# A helical minibinder against a thioredoxin-like protein

The target is a thioredoxin-like protein, a compact fold of helices around a central sheet. The site studied here joins an exposed helical face to neighbouring loops and offers a mixture of nonpolar and charged side chains.

Target sequence: MSYMLPHLHNGWQVDQAILSEEDRVLVIRFGHDWDPTCMKMDEVLYSVAEKVKNFAVIYLVDITAVPDFNKMYELYDPCTVMFFFRNKHIMIDLGTGNNNKINWTMEDKQEMIDIVETVYRGARKGRGLVVSPKDYSTKYRY

Starting binder, 90 residues: MSEEEREELRRQIIEELKEIRELLKEIRKIQPGSEEEKLFQRHLKYLIEDLEDEDVSLEFVLNNLIIFRQIVKRYLAFLREQREEEEEEQ

Backbone model:
């Protein structure tokens, strides 16, 4: 469902999206719409977008068309999901050893909702690192 | 964290703030009173408020300031490129 989610087409649009949301979590999926891993992730993100709209907004970014962030965020995986709040990158401890991003396919809609809500609640309290409600260490190691 | 490490982070934070303020000054010269400058000032305020929160680490504040400086720098570069294109068309 990648075509149903809004896209950011250059580094300036990404910067503006990060800055424009002063009260909601910005969820960015970096990758490609044609990548099978991204397709699975985007289906989940689309399915939850309405349910989380009061505290999050979701954008897609093509990492070839918008290479500006690739080195900084080490966007070398096929699919990467990152969280921002008030222009701050919010980390989440998933138990995987990589707190900066989700770089694997999360297929469960409720798990995604729980993660986004956890990020929102922690970021509003000024936290730069939150702890995932579910531990992914035994399934998804970085 | 040692007190020496904390002092180093504070020095880096101060330097980042100086850099950001200089970039915003340059943007103001090109676009005085713009909505974009007002947006940048609000976000800088959010980042500075984290310095007063004892639950927020200095490393987190520094990293977010570095990210913000890059955002402001990209915007300034965009503005300068746009002006160069206008001058070439004249």

The binder's second and third helices lie across the target's Trp12, Asp15, Leu19 and Glu22, and across its loop running from Arg86 through Lys88. All structures and changes in binding described here are computed, not measured. Every mutation is in the binder, and each variant is compared with the parent, the best design so far. Mutations are carried forward only when a variant becomes the new parent.

## The two contact helices

Phe60Gln/Ile71Tyr changes both ends of the third helix's footprint: Phe60 lies against the target's Lys88 and Gly128, and Ile71 against its Asp15 and Leu19. In the prediction, this variant seems to bind less strongly than the parent. It has no reliable placement on the target. Tyrosine may crowd the helical face, or glutamine may give up useful nonpolar contact.

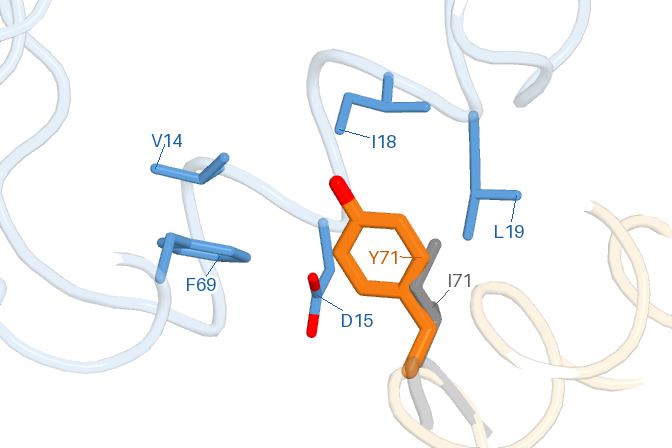
Ile71Tyr overlaid on the parent's pose near target Asp15, Ile18 and Leu19, with the old side chain gray, the new one orange and target residues blue. The close-ups each come from a single predicted structure, whose polar contacts are dashed; some don't hold up in repeat predictions, and the text doesn't count them.

Asp50Leu/Phe60His replaces two partners of the target's Lys88, a salt-bridging aspartate and the ring beside it. Per the model, binding moves neither up nor down, and the parent stays. The binder adopts another pose, with Leu50 grazing the target's Met4 and His60 holding no lasting contact. The tie therefore says little about what the original site tolerates.

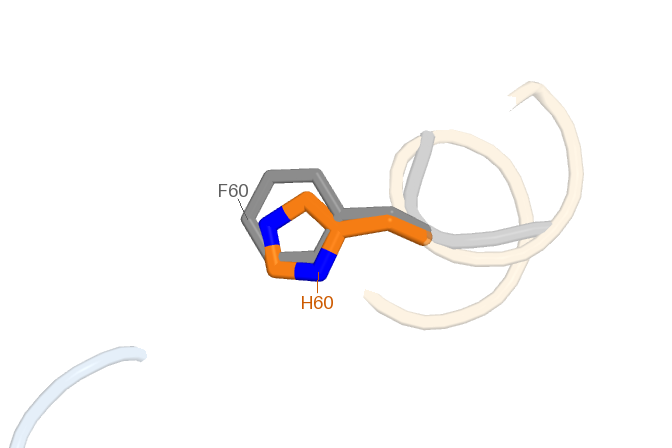
Phe60His, with the old binder overlaid on the new pose and no target residue near enough to draw.

Tyr46Phe removes only a hydroxyl, from a residue that hydrogen-bonds to the target's Glu22 and rests against Glu22 and Arg86. The mutation is predicted to hurt binding. No dependable pose emerges. Since the ring remains, the likely cause is the loss of a hydrogen-bond donor for the carboxylate.

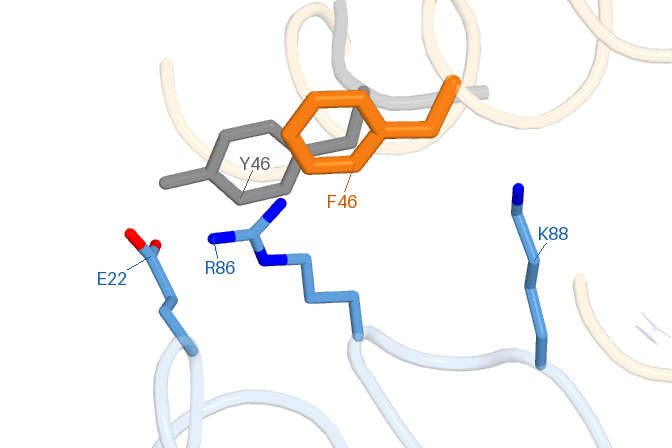
Tyr46Phe beside target Glu22, Arg86 and Lys88.

His43Thr/Gln70Ile alters a histidine that nestles among the target's Leu19, Arg86 and Asn87, hydrogen-bonding to the Leu19 backbone and to Asn87. Gln70 touches the target's Met72. Set against the parent, the variant's computed binding is inferior. Its position is uncertain. Threonine is probably too short to span both hydrogen-bond partners, although Ile70 may also contribute.

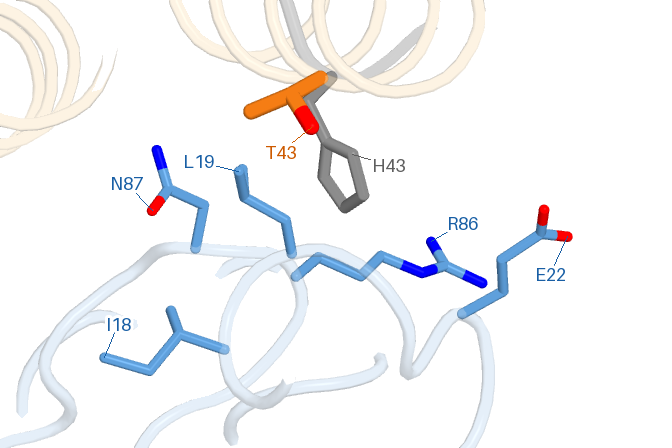
His43Thr among target Leu19, Glu22, Arg86 and Asn87.

Glu35Asp/Tyr46Ile shortens a glutamate with no persistent target contact and replaces the tyrosine bonded to the target's Glu22. With these swaps, the design is expected to be a weaker binder. The model cannot place it with confidence. Isoleucine lacks both ring and hydroxyl, making it the likelier cause, though it is not tested alone.

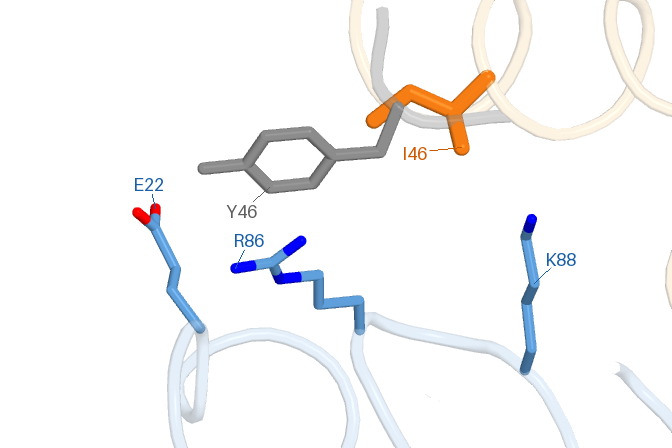
Tyr46Ile near target Glu22, Arg86 and Lys88.

Leu39Ala/Phe68Trp shrinks one residue touching the target's Leu19 and enlarges another. Here the modelled binding is weaker than the parent's. No trustworthy complex forms. Alanine may leave a gap and tryptophan may crowd its neighbours; bulk added on one helix need not replace bulk removed from the other.

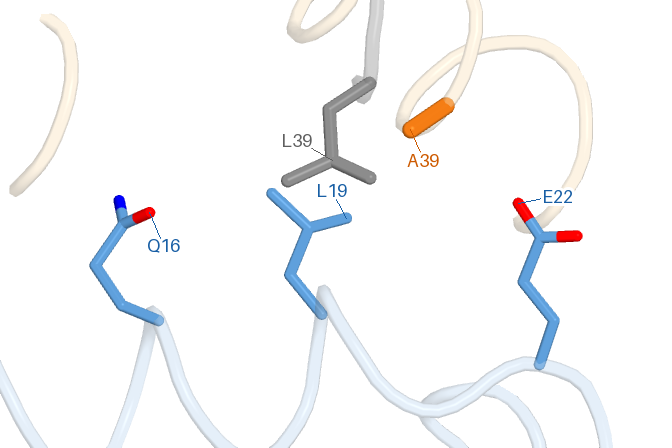
Leu39Ala near target Gln16, Leu19 and Glu22.

## The connecting loop and the helical face

Val56Pro lies in the loop between the binder's contact helices, where valine just brushes the target's Gly126. The variant appears, by prediction, to bind far more strongly, and it becomes the parent. Proline makes no lasting contact itself. Elsewhere, the binder's Tyr46 gains a backbone hydrogen bond to the target's Lys88, Leu47 meets Asn87, and Phe78 meets Trp12, while Arg74 leaves the target's Phe69. Proline restricts backbone rotation, so it may hold the helices in a better arrangement.

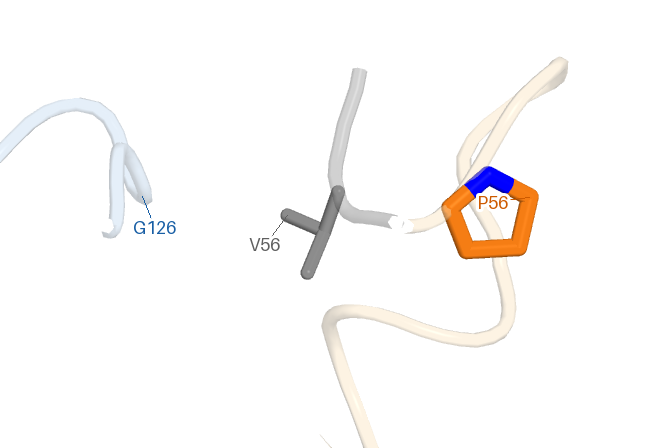
Val56Pro near target Gly126.

Arg74Ala removes the side chain that forms a salt bridge with the target's Asp15. Modelled binding moves sharply downward. The binder shifts to another pose, with Ala74 against the target's Trp34. This single mutation suggests that the long, positively charged arginine helps anchor the third helix.

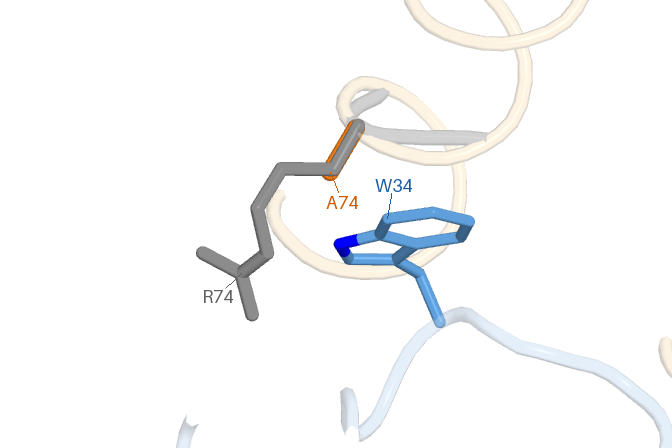
Arg74Ala near target Trp34, with the old binder overlaid on the new pose.

Tyr46Trp/Phe78Met exchanges the tyrosine at the target's Glu22 and the phenylalanine at its Trp12. Together they seem to hurt predicted binding. Trp46 retains the packing and the backbone bond to the target's Lys88, and Met78 still reaches Trp12, but the hydrogen bond to Glu22 disappears. That again points to the hydroxyl, without clearing methionine.

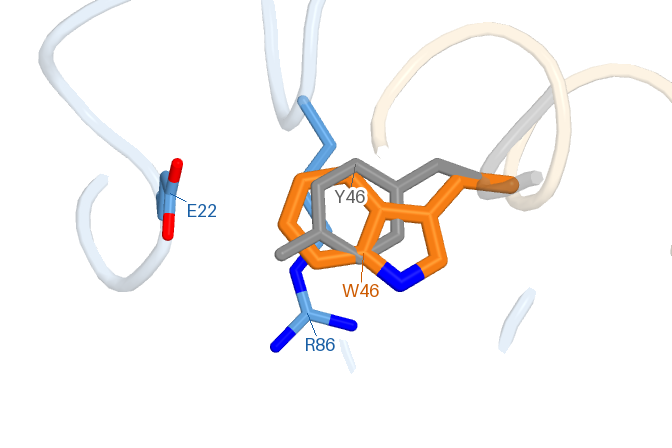
Tyr46Trp against target Glu22 and Arg86.

## Around the target's Asn87 and Lys88

His43Arg/Tyr46Ile replaces the second helix's hydrogen-bonding pair, which links the target's Leu19 and Glu22 to its Arg86–Lys88 loop. Compared with the parent, predicted binding is far inferior. The pose is unresolved. Isoleucine cannot donate to Glu22, and arginine may be too long for the histidine's niche or be repelled by the target's Arg86.

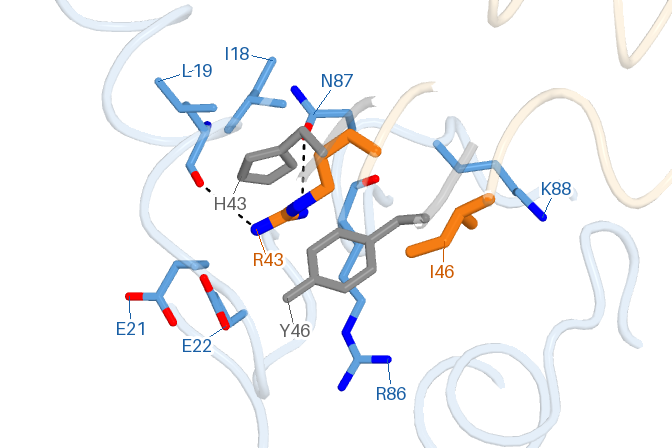
His43Arg/Tyr46Ile among target Leu19, Glu22, Arg86, Asn87 and Lys88.

Asp50Phe/Ile67Leu changes the aspartate paired with the target's Lys88 and an isoleucine touching its Met72 and Tyr73. These swaps yield a much weaker binder in the model. The pose changes, bringing Phe50 to the target's Met4 and Leu67 to its Tyr3. Losing the salt bridge may let the binder move, but the two effects are not separated.

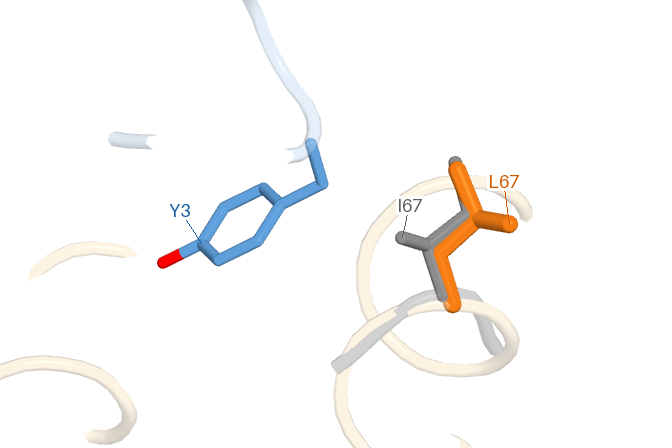
Ile67Leu near target Tyr3, with the old binder overlaid on the new pose.

## The edges of the site

Asp53Asn/Phe78His neutralizes a loop residue with no regular target contact and changes the ring against the target's Trp12. Computed binding here is stronger than the parent's, and both mutations are carried forward. Asn53 skims the target's Gly126, His78 stays against Trp12, and the binder's Ile71 now reaches the target's Ile18. Histidine may suit an exposed edge by offering a flat but polar ring, though these small contact changes do not establish which mutation helps.

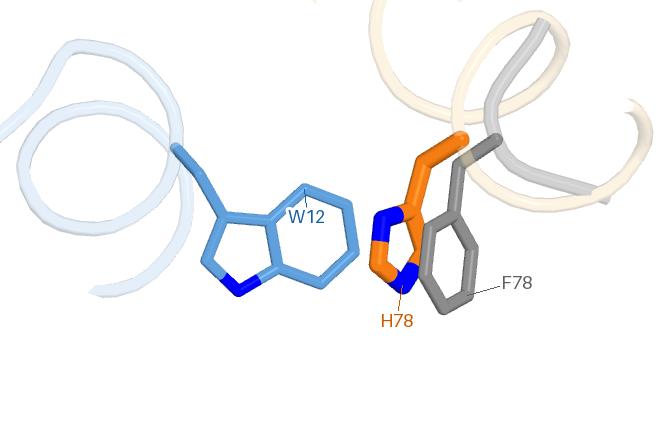
Phe78His against target Trp12.

## The centre of the interface

Tyr46Glu/Leu47Glu puts carboxylates in place of the tyrosine at the target's Glu22 and the leucine against its Asn87 and Lys88. The variant seems to bind far less strongly in the model. No convincing pose is found. Despite the basic target residues nearby, Glu46 would face a like charge, and Glu47 would sacrifice nonpolar packing.

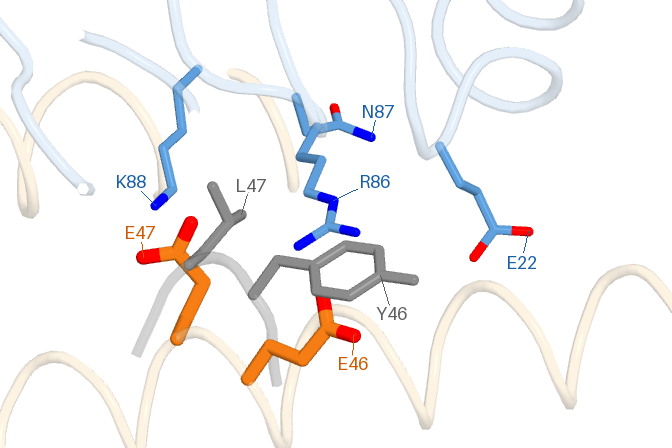
Tyr46Glu/Leu47Glu overlaid on the parent's pose near target Glu22, Arg86, Asn87 and Lys88.

Leu47Ile/Tyr75Val reshapes that same leucine and replaces a tyrosine lying against the target's Trp12. Predicted binding falls steeply. Ile47 keeps the target's Asn87 but loses Lys88, while Val75 still touches Trp12. Both new side chains branch close to the backbone, which may shorten their reach and favour the helix less.

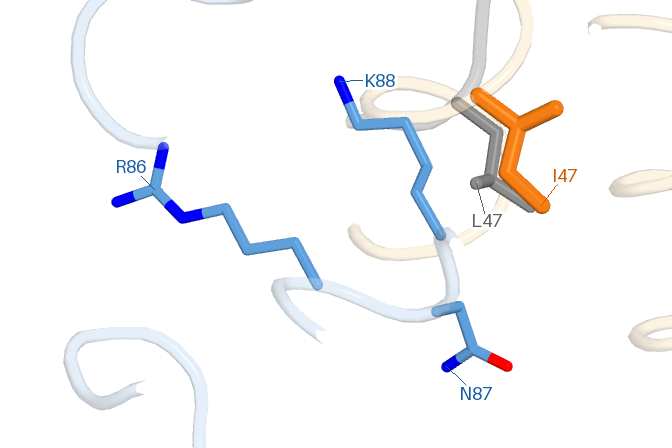
Leu47Ile beside target Arg86, Asn87 and Lys88.

Phe68Leu changes a ring that, in the current parent, rests against the target's Asn87. The mutation is predicted to hurt binding greatly. The binder can no longer be placed reliably. Nonpolar character alone appears insufficient: phenylalanine's size and flat shape probably fit this space, and may also brace the binder's helices.

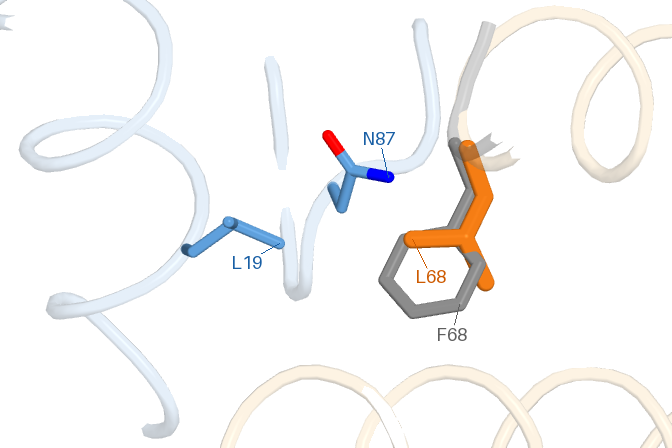
Phe68Leu near target Leu19 and Asn87.

Leu39Val/His43Met alters two neighbours of the target's Leu19, including the histidine bonded to its backbone and to Asn87. Set beside the parent, the variant shows far inferior modelled binding. Val39 scarcely reaches Leu19. Met43 keeps the histidine's neighbours and adds the target's Glu22, which the binder's Arg42 also now leans against, but both hydrogen bonds vanish. Extra packing seemingly cannot offset those lost bonds and the shorter valine.

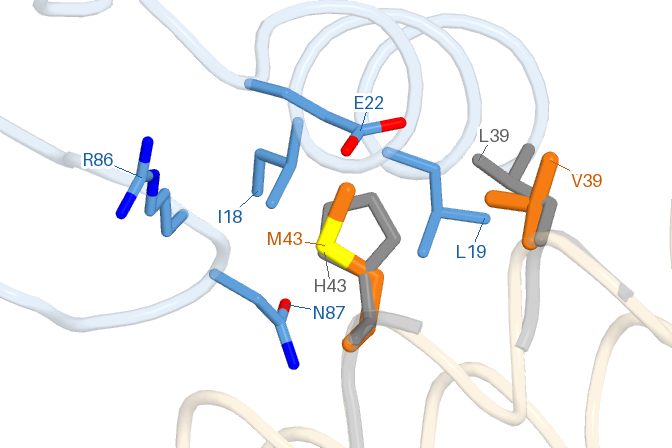
Leu39Val/His43Met among target Leu19, Glu22, Arg86 and Asn87.

## The flanks of the interface

Asp50Glu/Asn53Pro lengthens the acidic partner of the target's Lys88 and replaces the loop residue skimming its Gly126. Swapping these in gives a far weaker predicted binder. Its pose is indeterminate. Glutamate keeps the charge but may misplace it, and proline may force an unsuitable backbone shape at this point in the loop.

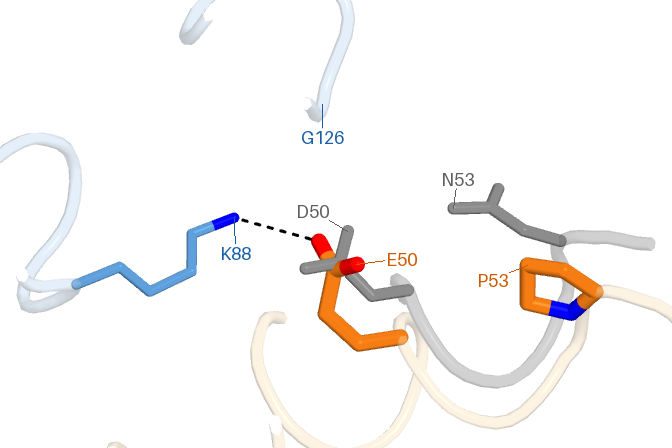
Asp50Glu/Asn53Pro near target Lys88 and Gly126.

Phe40His/Asp50Tyr replaces a ring against the target's Leu19 and the aspartate paired with its Lys88. For this variant, computed binding is much weaker than the parent's. The binder relocates, with His40 against the target's Met39 and Tyr50 lacking a stable partner. Giving up both a nonpolar contact and a salt bridge probably unseats it.

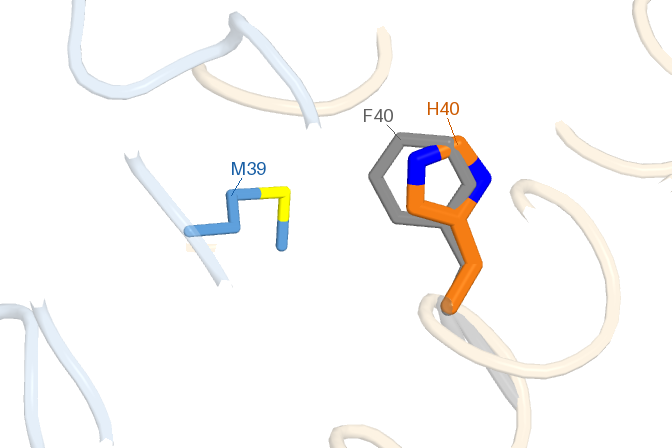
Phe40His near target Met39, with the old binder overlaid on the new pose.

Ile67Leu/Gln70Phe changes the isoleucine against the target's Met72 and Tyr73 and a glutamine that now only grazes Met72. The prediction is that this variant binds more strongly, and it becomes the parent. Leu67 meets the target's Phe84, and Phe70 lies against its Asp68 and Phe69. The binder's Arg74 gains contact with the target's Gly11 and Trp12 and a salt bridge to its Asp68. Added nonpolar packing may seat the third helix more closely, though neither mutation can be credited alone. Leu67's presence here suggests that Asp50Phe was the main liability in their earlier pairing.

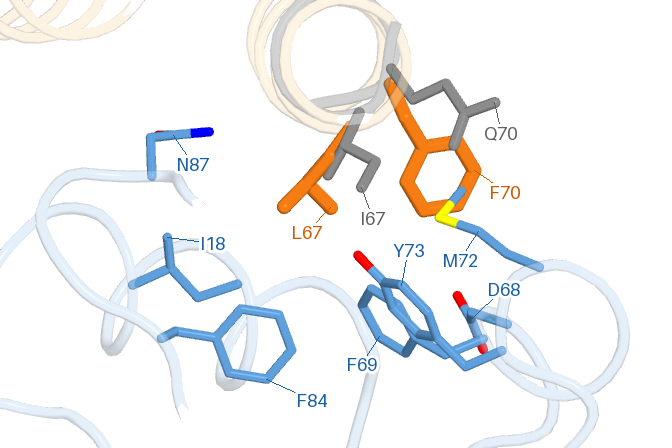
Ile67Leu/Gln70Phe among target Asp68, Phe69, Met72, Tyr73 and Phe84.

## What the target favors

The best design overall carries Asp53Asn/Val56Pro/Ile67Leu/Gln70Phe/Phe78His. It has a confidently modelled interface and is predicted to bind far better than the starting binder.

Final binder: MSEEEREELRRQIIEELKEIRELLKEIRKIQPGSEEEKLFQRHLKYLIEDLENEDPSLEFVLNNLILFRFIVKRYLAHLREQREEEEEEQ

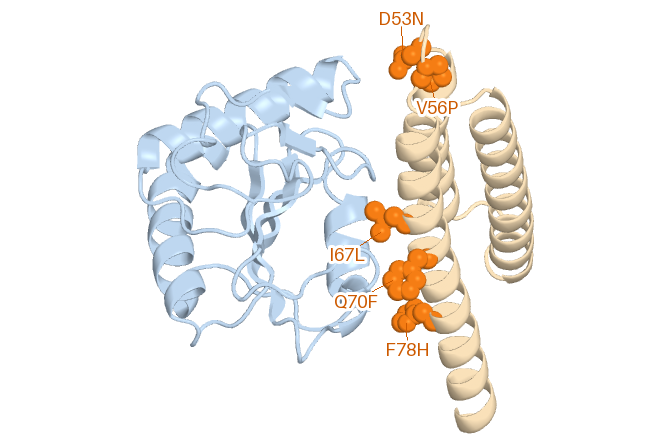
The final complex, with the target pale blue, the binder pale orange and side chains that differ from the start as orange spheres.

The predictions favor precisely placed polar groups surrounded by close packing. Single mutations support Tyr46, whose hydroxyl meets the target's Glu22; Arg74, for its Asp15; Phe68, against its Asn87; and Pro56, in the binder's loop. Paired mutations give less direct support to His43 as a compact hydrogen-bonding ring and to Asp50 as a short acidic partner for the target's Lys88.

Around these, the model favors nonpolar side chains with enough reach: Phe40 and Ile71 at the target's Leu19, Leu47 at its Asn87 and Lys88, and Leu67 with Phe70 toward its Phe84 and Phe69. Rings at binder positions 75 and 78 appear to suit the target's Trp12.

The predictions argue against trading hydrogen bonds for bulk, placing acid opposite the target's Glu22, shortening the side chains around its Leu19, or assuming that a proline suited to one loop position will suit another.